The target is the CRISPR type III-B/RAMP module-associated protein Cmr5 from Fervidobacterium.

Target sequence: MTELIKKAVECVSEIYRTSSKEDKDKYLSTVKGLCSMIIQNGLYGTILFLKVKEHDKLIDHLDALIEIQTGEKNFSQKVINGTAEQNSKYFKIQYAALEGVKWLRRYADIYLGGEEND

Starting antibody Fv, with heavy chain (HC) and light chain (LC) each numbered sequentially: VH: EVQLVESGGGLVQPGRSLRLSCTASGFTFSESYMSWVRQAPGKGLEWVAEILIKSDNYHTEYAESVKGRFTISRDDSKSIVYLQMNSLRTEDTALYYCTRVISEVDDKYLFEVLYMDVWGKGTTVTVSS VL: DIQMTQSPSSVSASVGDRVTITCRASQSVKYGLNWYQQKPGKAPKLLIYAIDSLESGVPSRFSGSGSGTDFTLTISSLQPEDFASYFCQQSRSTRWTFGGGTKVEME

All structures and binding outcomes here are computed, not measured.

Round 1 makes HC p.Glu112Lys in CDR-H3, and predicted affinity is much higher. The glutamate forms a hydrogen bond with target Ser13 and a salt bridge with target Arg17. Lysine gives up both, but still lies against Ser13 and keeps the backbone hydrogen bond to target Tyr111. Arg17 now pairs with HC Glu50 and loses its bonds to the backbone of LC Ser91 and Ser93. This exchange of partners does not readily explain so large a gain. The change is carried forward.

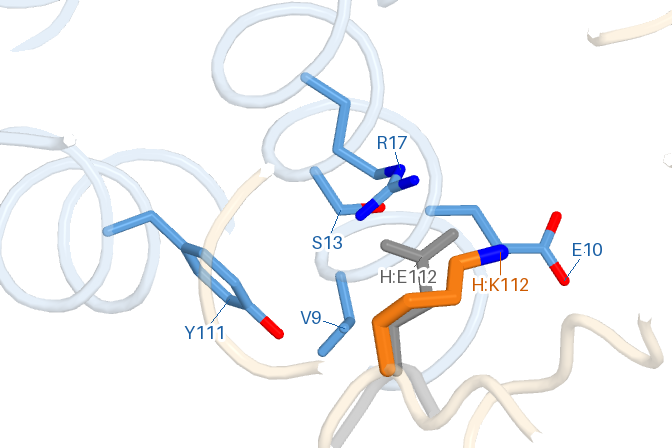
HC p.Glu112Lys, with the old side chain in gray, the new one in orange, and target residues including Ser13, Arg17 and Tyr111 in blue. Only one of the repeated predictions is pictured each time, with dashes for its possible hydrogen bonds; the text counts only contacts that most of the models share.

Round 2 tests LC p.Thr94Val + p.Trp96Tyr in CDR-L3, a pair favored by the calculation. Valine replaces threonine's hydroxyl with a methyl group and extends the contact from target Arg17 to target Tyr16. At LC 96, either ring only grazes Arg17. The LC Ser93 backbone regains its bond to that arginine, while the HC Glu50 salt bridge disappears. Better nonpolar packing may contribute, but neither change can be credited alone. Both are kept.

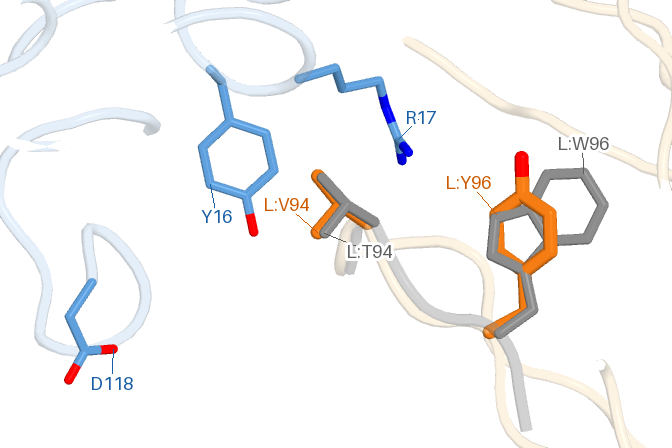
LC p.Thr94Val + p.Trp96Tyr with target Tyr16, Arg17 and Asp118.

Round 3 introduces HC p.His59Tyr in CDR-H2, and the variant is expected to be a weaker binder than the best design so far. Histidine rests on target Thr18 and hydrogen-bonds to the backbone of target Arg17. Tyrosine touches both residues but lacks that bond, and the LC Ser93 bond to Arg17 also goes. The larger ring probably cannot place its polar group where histidine does. Histidine stays.

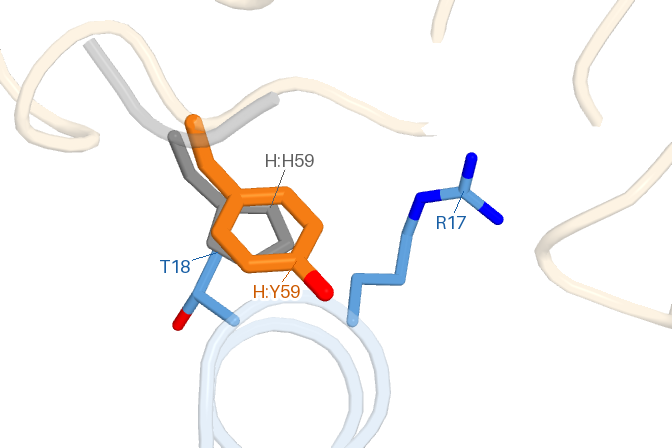
HC p.His59Tyr beside target Arg17 and Thr18.

Round 4, HC p.Phe111Arg in CDR-H3, is strongly disfavored by the calculation. Phenylalanine lies against target Tyr111, whereas the arginine cannot be placed reliably, so its contacts are uncertain. A flexible, charged side chain is plausibly a poor substitute for a nonpolar ring on this aromatic surface. The change is dropped.

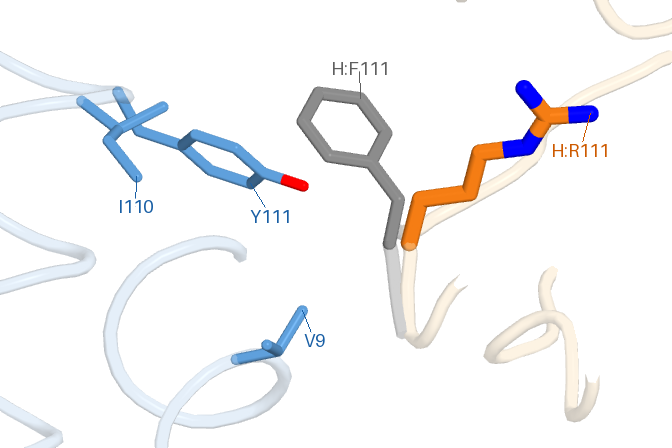
HC p.Phe111Arg with target Val9, Ile110 and Tyr111.

In round 5, HC p.Leu114Glu in CDR-H3 lowers predicted affinity. Leucine sits against target Arg17, and glutamate keeps that contact while adding a salt bridge. Arg17 also gains bonds to HC Glu50 and LC Tyr96 and loses the one to LC Ser93, while the LC Arg92 backbone bonds to target Tyr16. The added polar contacts may fail to repay the cost of stripping water from a carboxylate. Leucine is retained.

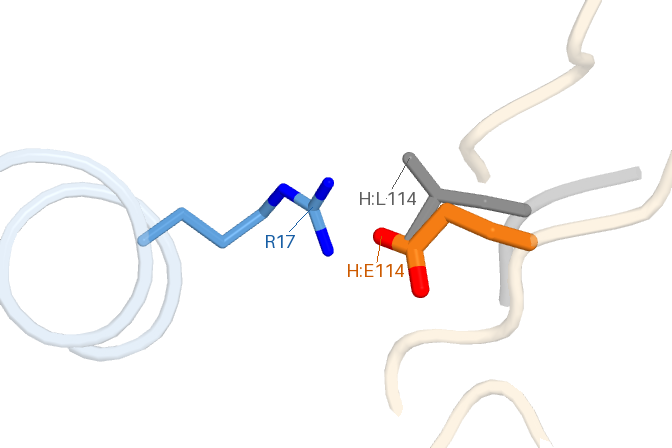
HC p.Leu114Glu next to target Arg17.

Round 6 tries LC p.Ser91Asp in CDR-L3, and predicted affinity is about the same. In this comparison, both residues hydrogen-bond to target Arg17 through the backbone, an interaction that need not depend on the side chain. A new backbone bond from LC Arg92 to target Tyr16 brings no evident benefit. Serine remains.

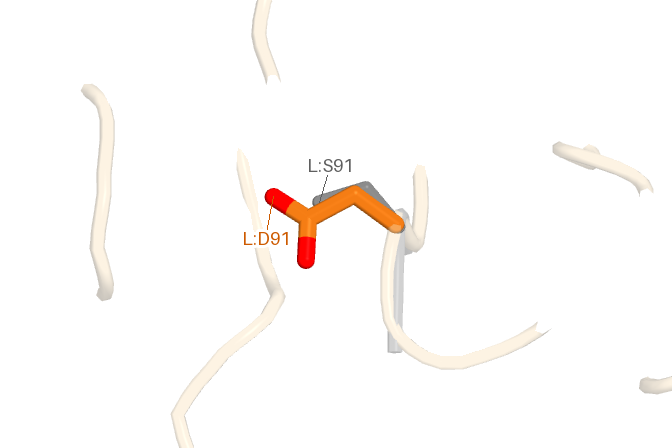
LC p.Ser91Asp, with no target residue near enough to be drawn.

Round 7 combines HC p.Leu110Tyr + p.Phe111Met in CDR-H3, and the result is expected to be a weaker binder. Leucine contacts target Ile5 and Lys6 and makes a backbone hydrogen bond to target Tyr107. Tyrosine keeps the packing and reaches target Thr2 with a hydrogen bond, but the Tyr107 bond is lost. Methionine, like phenylalanine, touches target Tyr111. The cost could lie in the missing backbone bond, the missing ring at HC 111, or both. Neither change is kept.

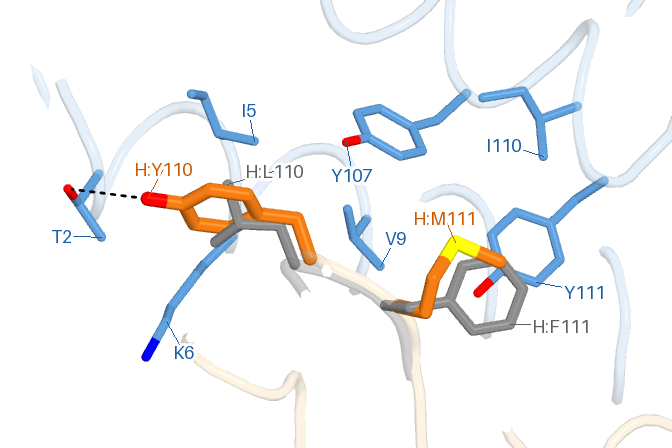
HC p.Leu110Tyr + p.Phe111Met with target residues including Thr2, Ile5, Lys6, Tyr107 and Tyr111.

Round 8 makes LC p.Val94Asp + p.Tyr96Glu, and predicted affinity is much lower. Valine's packing against target Tyr16 and Arg17 gives way to an aspartate that scarcely reaches the arginine. Glutamate forms a salt bridge with Arg17, where tyrosine has only a marginal contact. Lost packing and the crowding of neighboring acids may outweigh that bridge, although the changes are not tested separately. Both are discarded.

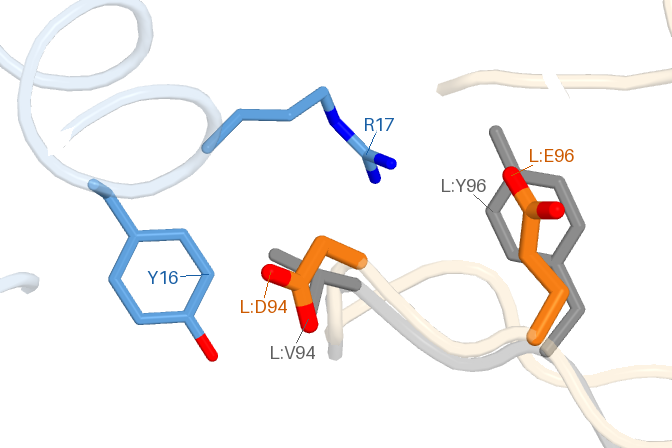
LC p.Val94Asp + p.Tyr96Glu beside target Tyr16 and Arg17.

Round 9 tests LC p.Val94Met, which the calculation strongly disfavors. Methionine keeps valine's contact with target Arg17 but not with target Tyr16. The backbone bonds from LC Ser93 to Arg17 and from HC Leu110 to target Tyr107 also vanish. Being nonpolar is apparently not enough here: valine's compact, branched shape may seat the loop in a way that a longer chain cannot. Valine stays.

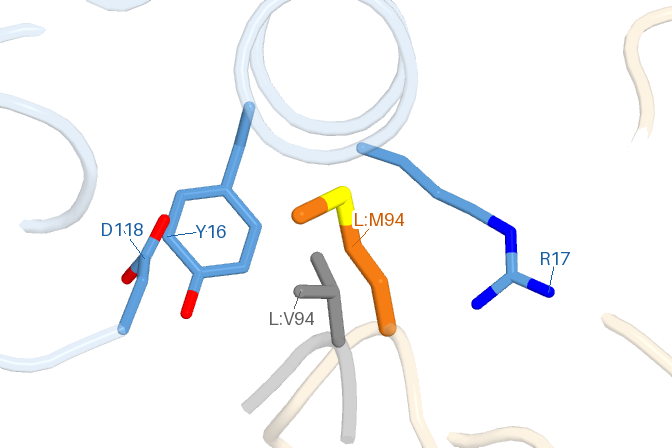
LC p.Val94Met with target Tyr16, Arg17 and Asp118.

Round 10 introduces LC p.Arg92Phe in CDR-L3, and this variant is expected to be a stronger binder. Arginine offers a hydrogen bond to target Tyr16. Phenylalanine settles against target Tyr16 and Tyr111, while its backbone bonds to Tyr16 and Arg17. HC Phe111 also gains contact with target Ile110. The ring probably suits this tyrosine-lined patch better than a charged group does. The change joins the best design so far.

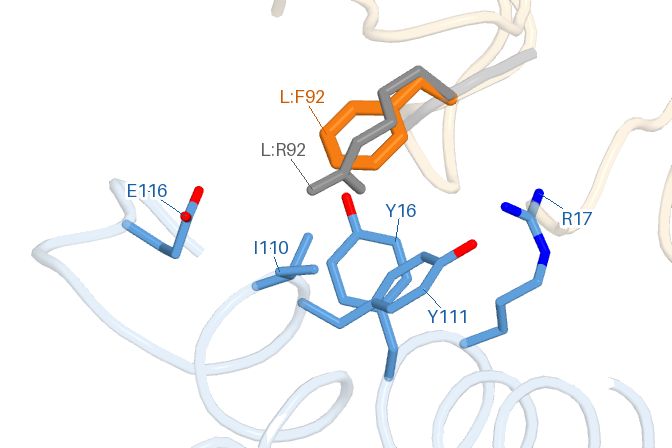
LC p.Arg92Phe with target Tyr16, Arg17, Ile110, Tyr111 and Glu116.

In round 11, HC p.Glu50Asp in CDR-H2 leaves predicted affinity essentially unchanged. Glutamate only brushes target Arg17 at this stage, and the shorter aspartate has no consistent contact with the target. The charge is preserved, and there seems to be little interaction to lose. Glutamate is retained.

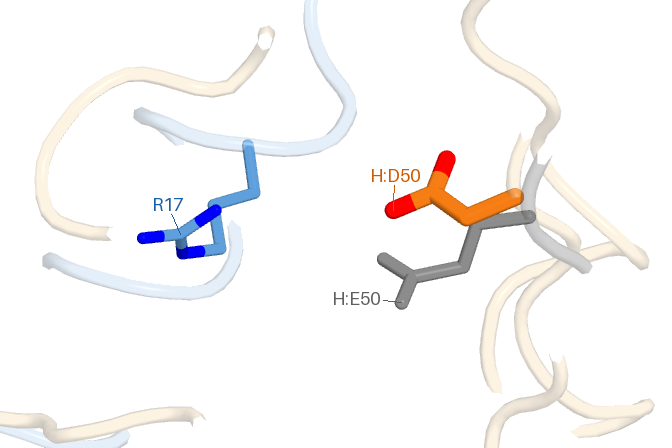
HC p.Glu50Asp with target Arg17.

Round 12 pairs HC p.Leu114Glu + LC p.Phe92Met and is disfavored by the calculation. Glutamate trades leucine's packing on target Arg17 for a salt bridge. Methionine keeps the contact with target Tyr111 and the backbone bond to target Tyr16, but loses the packing on Tyr16 and the backbone bond to Arg17. Since the glutamate is already unfavorable alone in round 5, methionine's share is unclear. Neither is adopted.

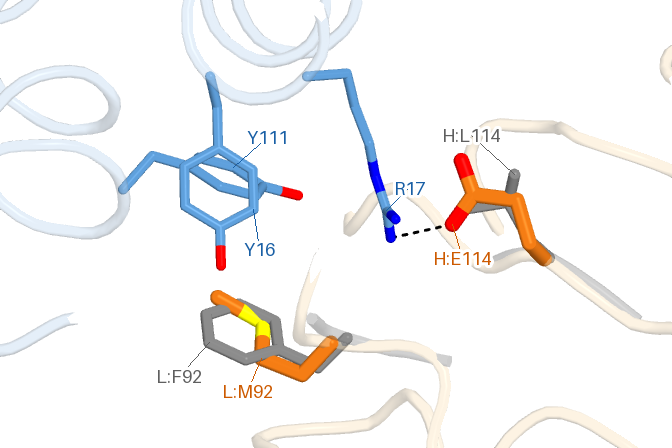
HC p.Leu114Glu + LC p.Phe92Met with target Tyr16, Arg17 and Tyr111.

Round 13 makes HC p.Lys112Glu, and the calculation has no clear preference. Both residues touch target Ser13 and bond through the backbone to target Tyr111. Glutamate restores the salt bridge with target Arg17, while HC Val105 loses contact with target Glu10. Undoing round 1 thus does not undo its large gain, which suggests that the value of lysine depends on its surroundings, here altered by the LC changes. Lysine stays.

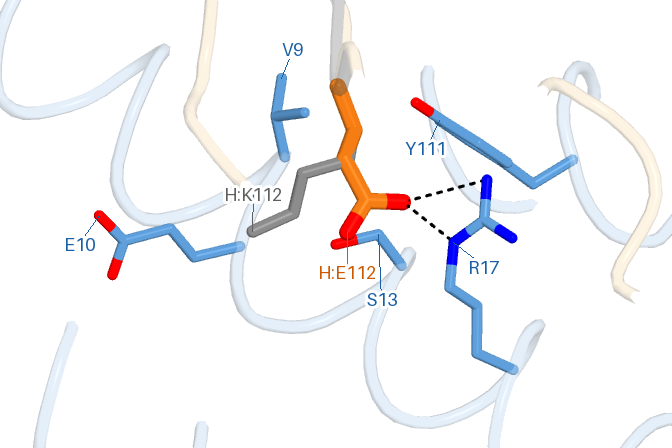
HC p.Lys112Glu with target Val9, Glu10, Ser13, Arg17 and Tyr111.

Round 14 tries HC p.Asp56His + p.Lys112Leu, and predicted affinity is about level with the best design so far. In CDR-H2, aspartate sits near the like charge of target Glu14, whereas histidine touches that residue and hydrogen-bonds to it. Leucine reproduces lysine's contacts with target Ser13 and Tyr111. The contacts do not explain why relieving the apparent repulsion yields no net gain. The pair is set aside.

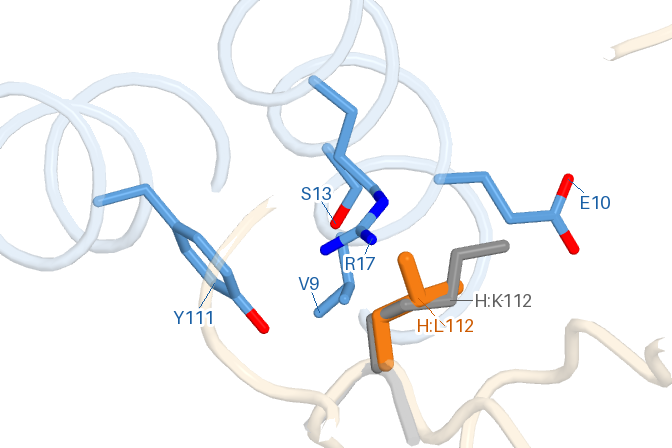
HC p.Lys112Leu with target Val9, Glu10, Ser13, Arg17 and Tyr111.

Round 15 tests HC p.Glu50Trp, and predicted affinity is lower. Tryptophan makes no more contact with target Arg17 than the glancing one of glutamate, and the LC Ser93 backbone bond to Arg17 is lost. Since the smaller aspartate is tolerated, added bulk or lost negative charge may disturb the arginine's surroundings. The change is dropped.

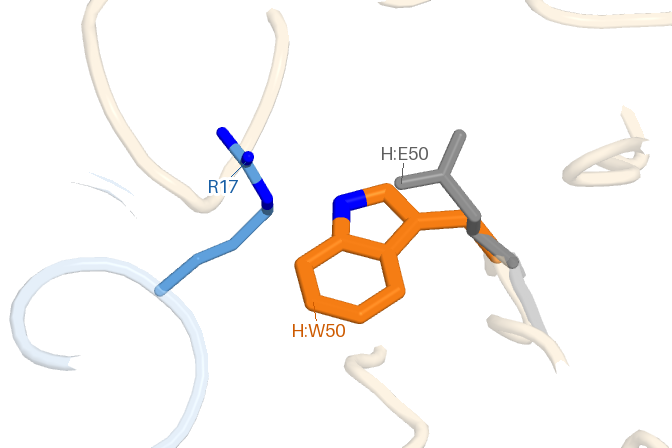
HC p.Glu50Trp with target Arg17.

The best design overall comes from round 10 and carries HC p.Glu112Lys with LC p.Arg92Phe + p.Thr94Val + p.Trp96Tyr. It is expected to be a much stronger binder than the start, and its interface is predicted with confidence.

Final sequence: VH: EVQLVESGGGLVQPGRSLRLSCTASGFTFSESYMSWVRQAPGKGLEWVAEILIKSDNYHTEYAESVKGRFTISRDDSKSIVYLQMNSLRTEDTALYYCTRVISEVDDKYLFKVLYMDVWGKGTTVTVSS VL: DIQMTQSPSSVSASVGDRVTITCRASQSVKYGLNWYQQKPGKAPKLLIYAIDSLESGVPSRFSGSGSGTDFTLTISSLQPEDFASYFCQQSFSVRYTFGGGTKVEME

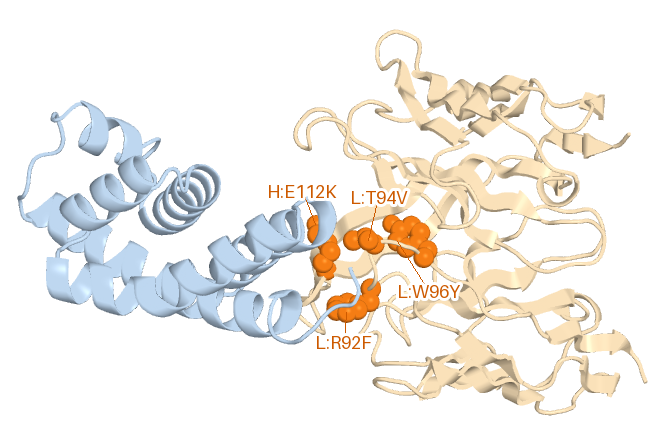
The whole final complex, with the target in pale blue, the binder in pale orange, and side chains that differ from the start as orange spheres.

On this largely helical face of Cmr5, the predictions favor well-fitted nonpolar side chains supported by backbone hydrogen bonds. They prefer phenylalanine at LC 92, against target Tyr16 and Tyr111, and at HC 111, against target Ile110 and Tyr111. Around target Arg17 they favor leucine at HC 114, a compact valine at LC 94 and a hydrogen-bonding histidine at HC 59, with the backbone of LC 91 to 93 holding the arginine. HC Leu110 lies on target Ile5 and bonds to target Tyr107. HC Val105 adds packing and HC Asp107 pairs with target Lys6, though neither is varied here. At HC 112, lysine gives a large early gain, but the side chain appears to matter less in the final setting.

The calculations argue against arginine at HC 111, a long side chain at LC 94, and larger rings at HC 50 or 59. They also discourage giving up nonpolar residues to surround target Arg17 with acids: no variant that places a new acid there improves predicted affinity, even when a salt bridge forms.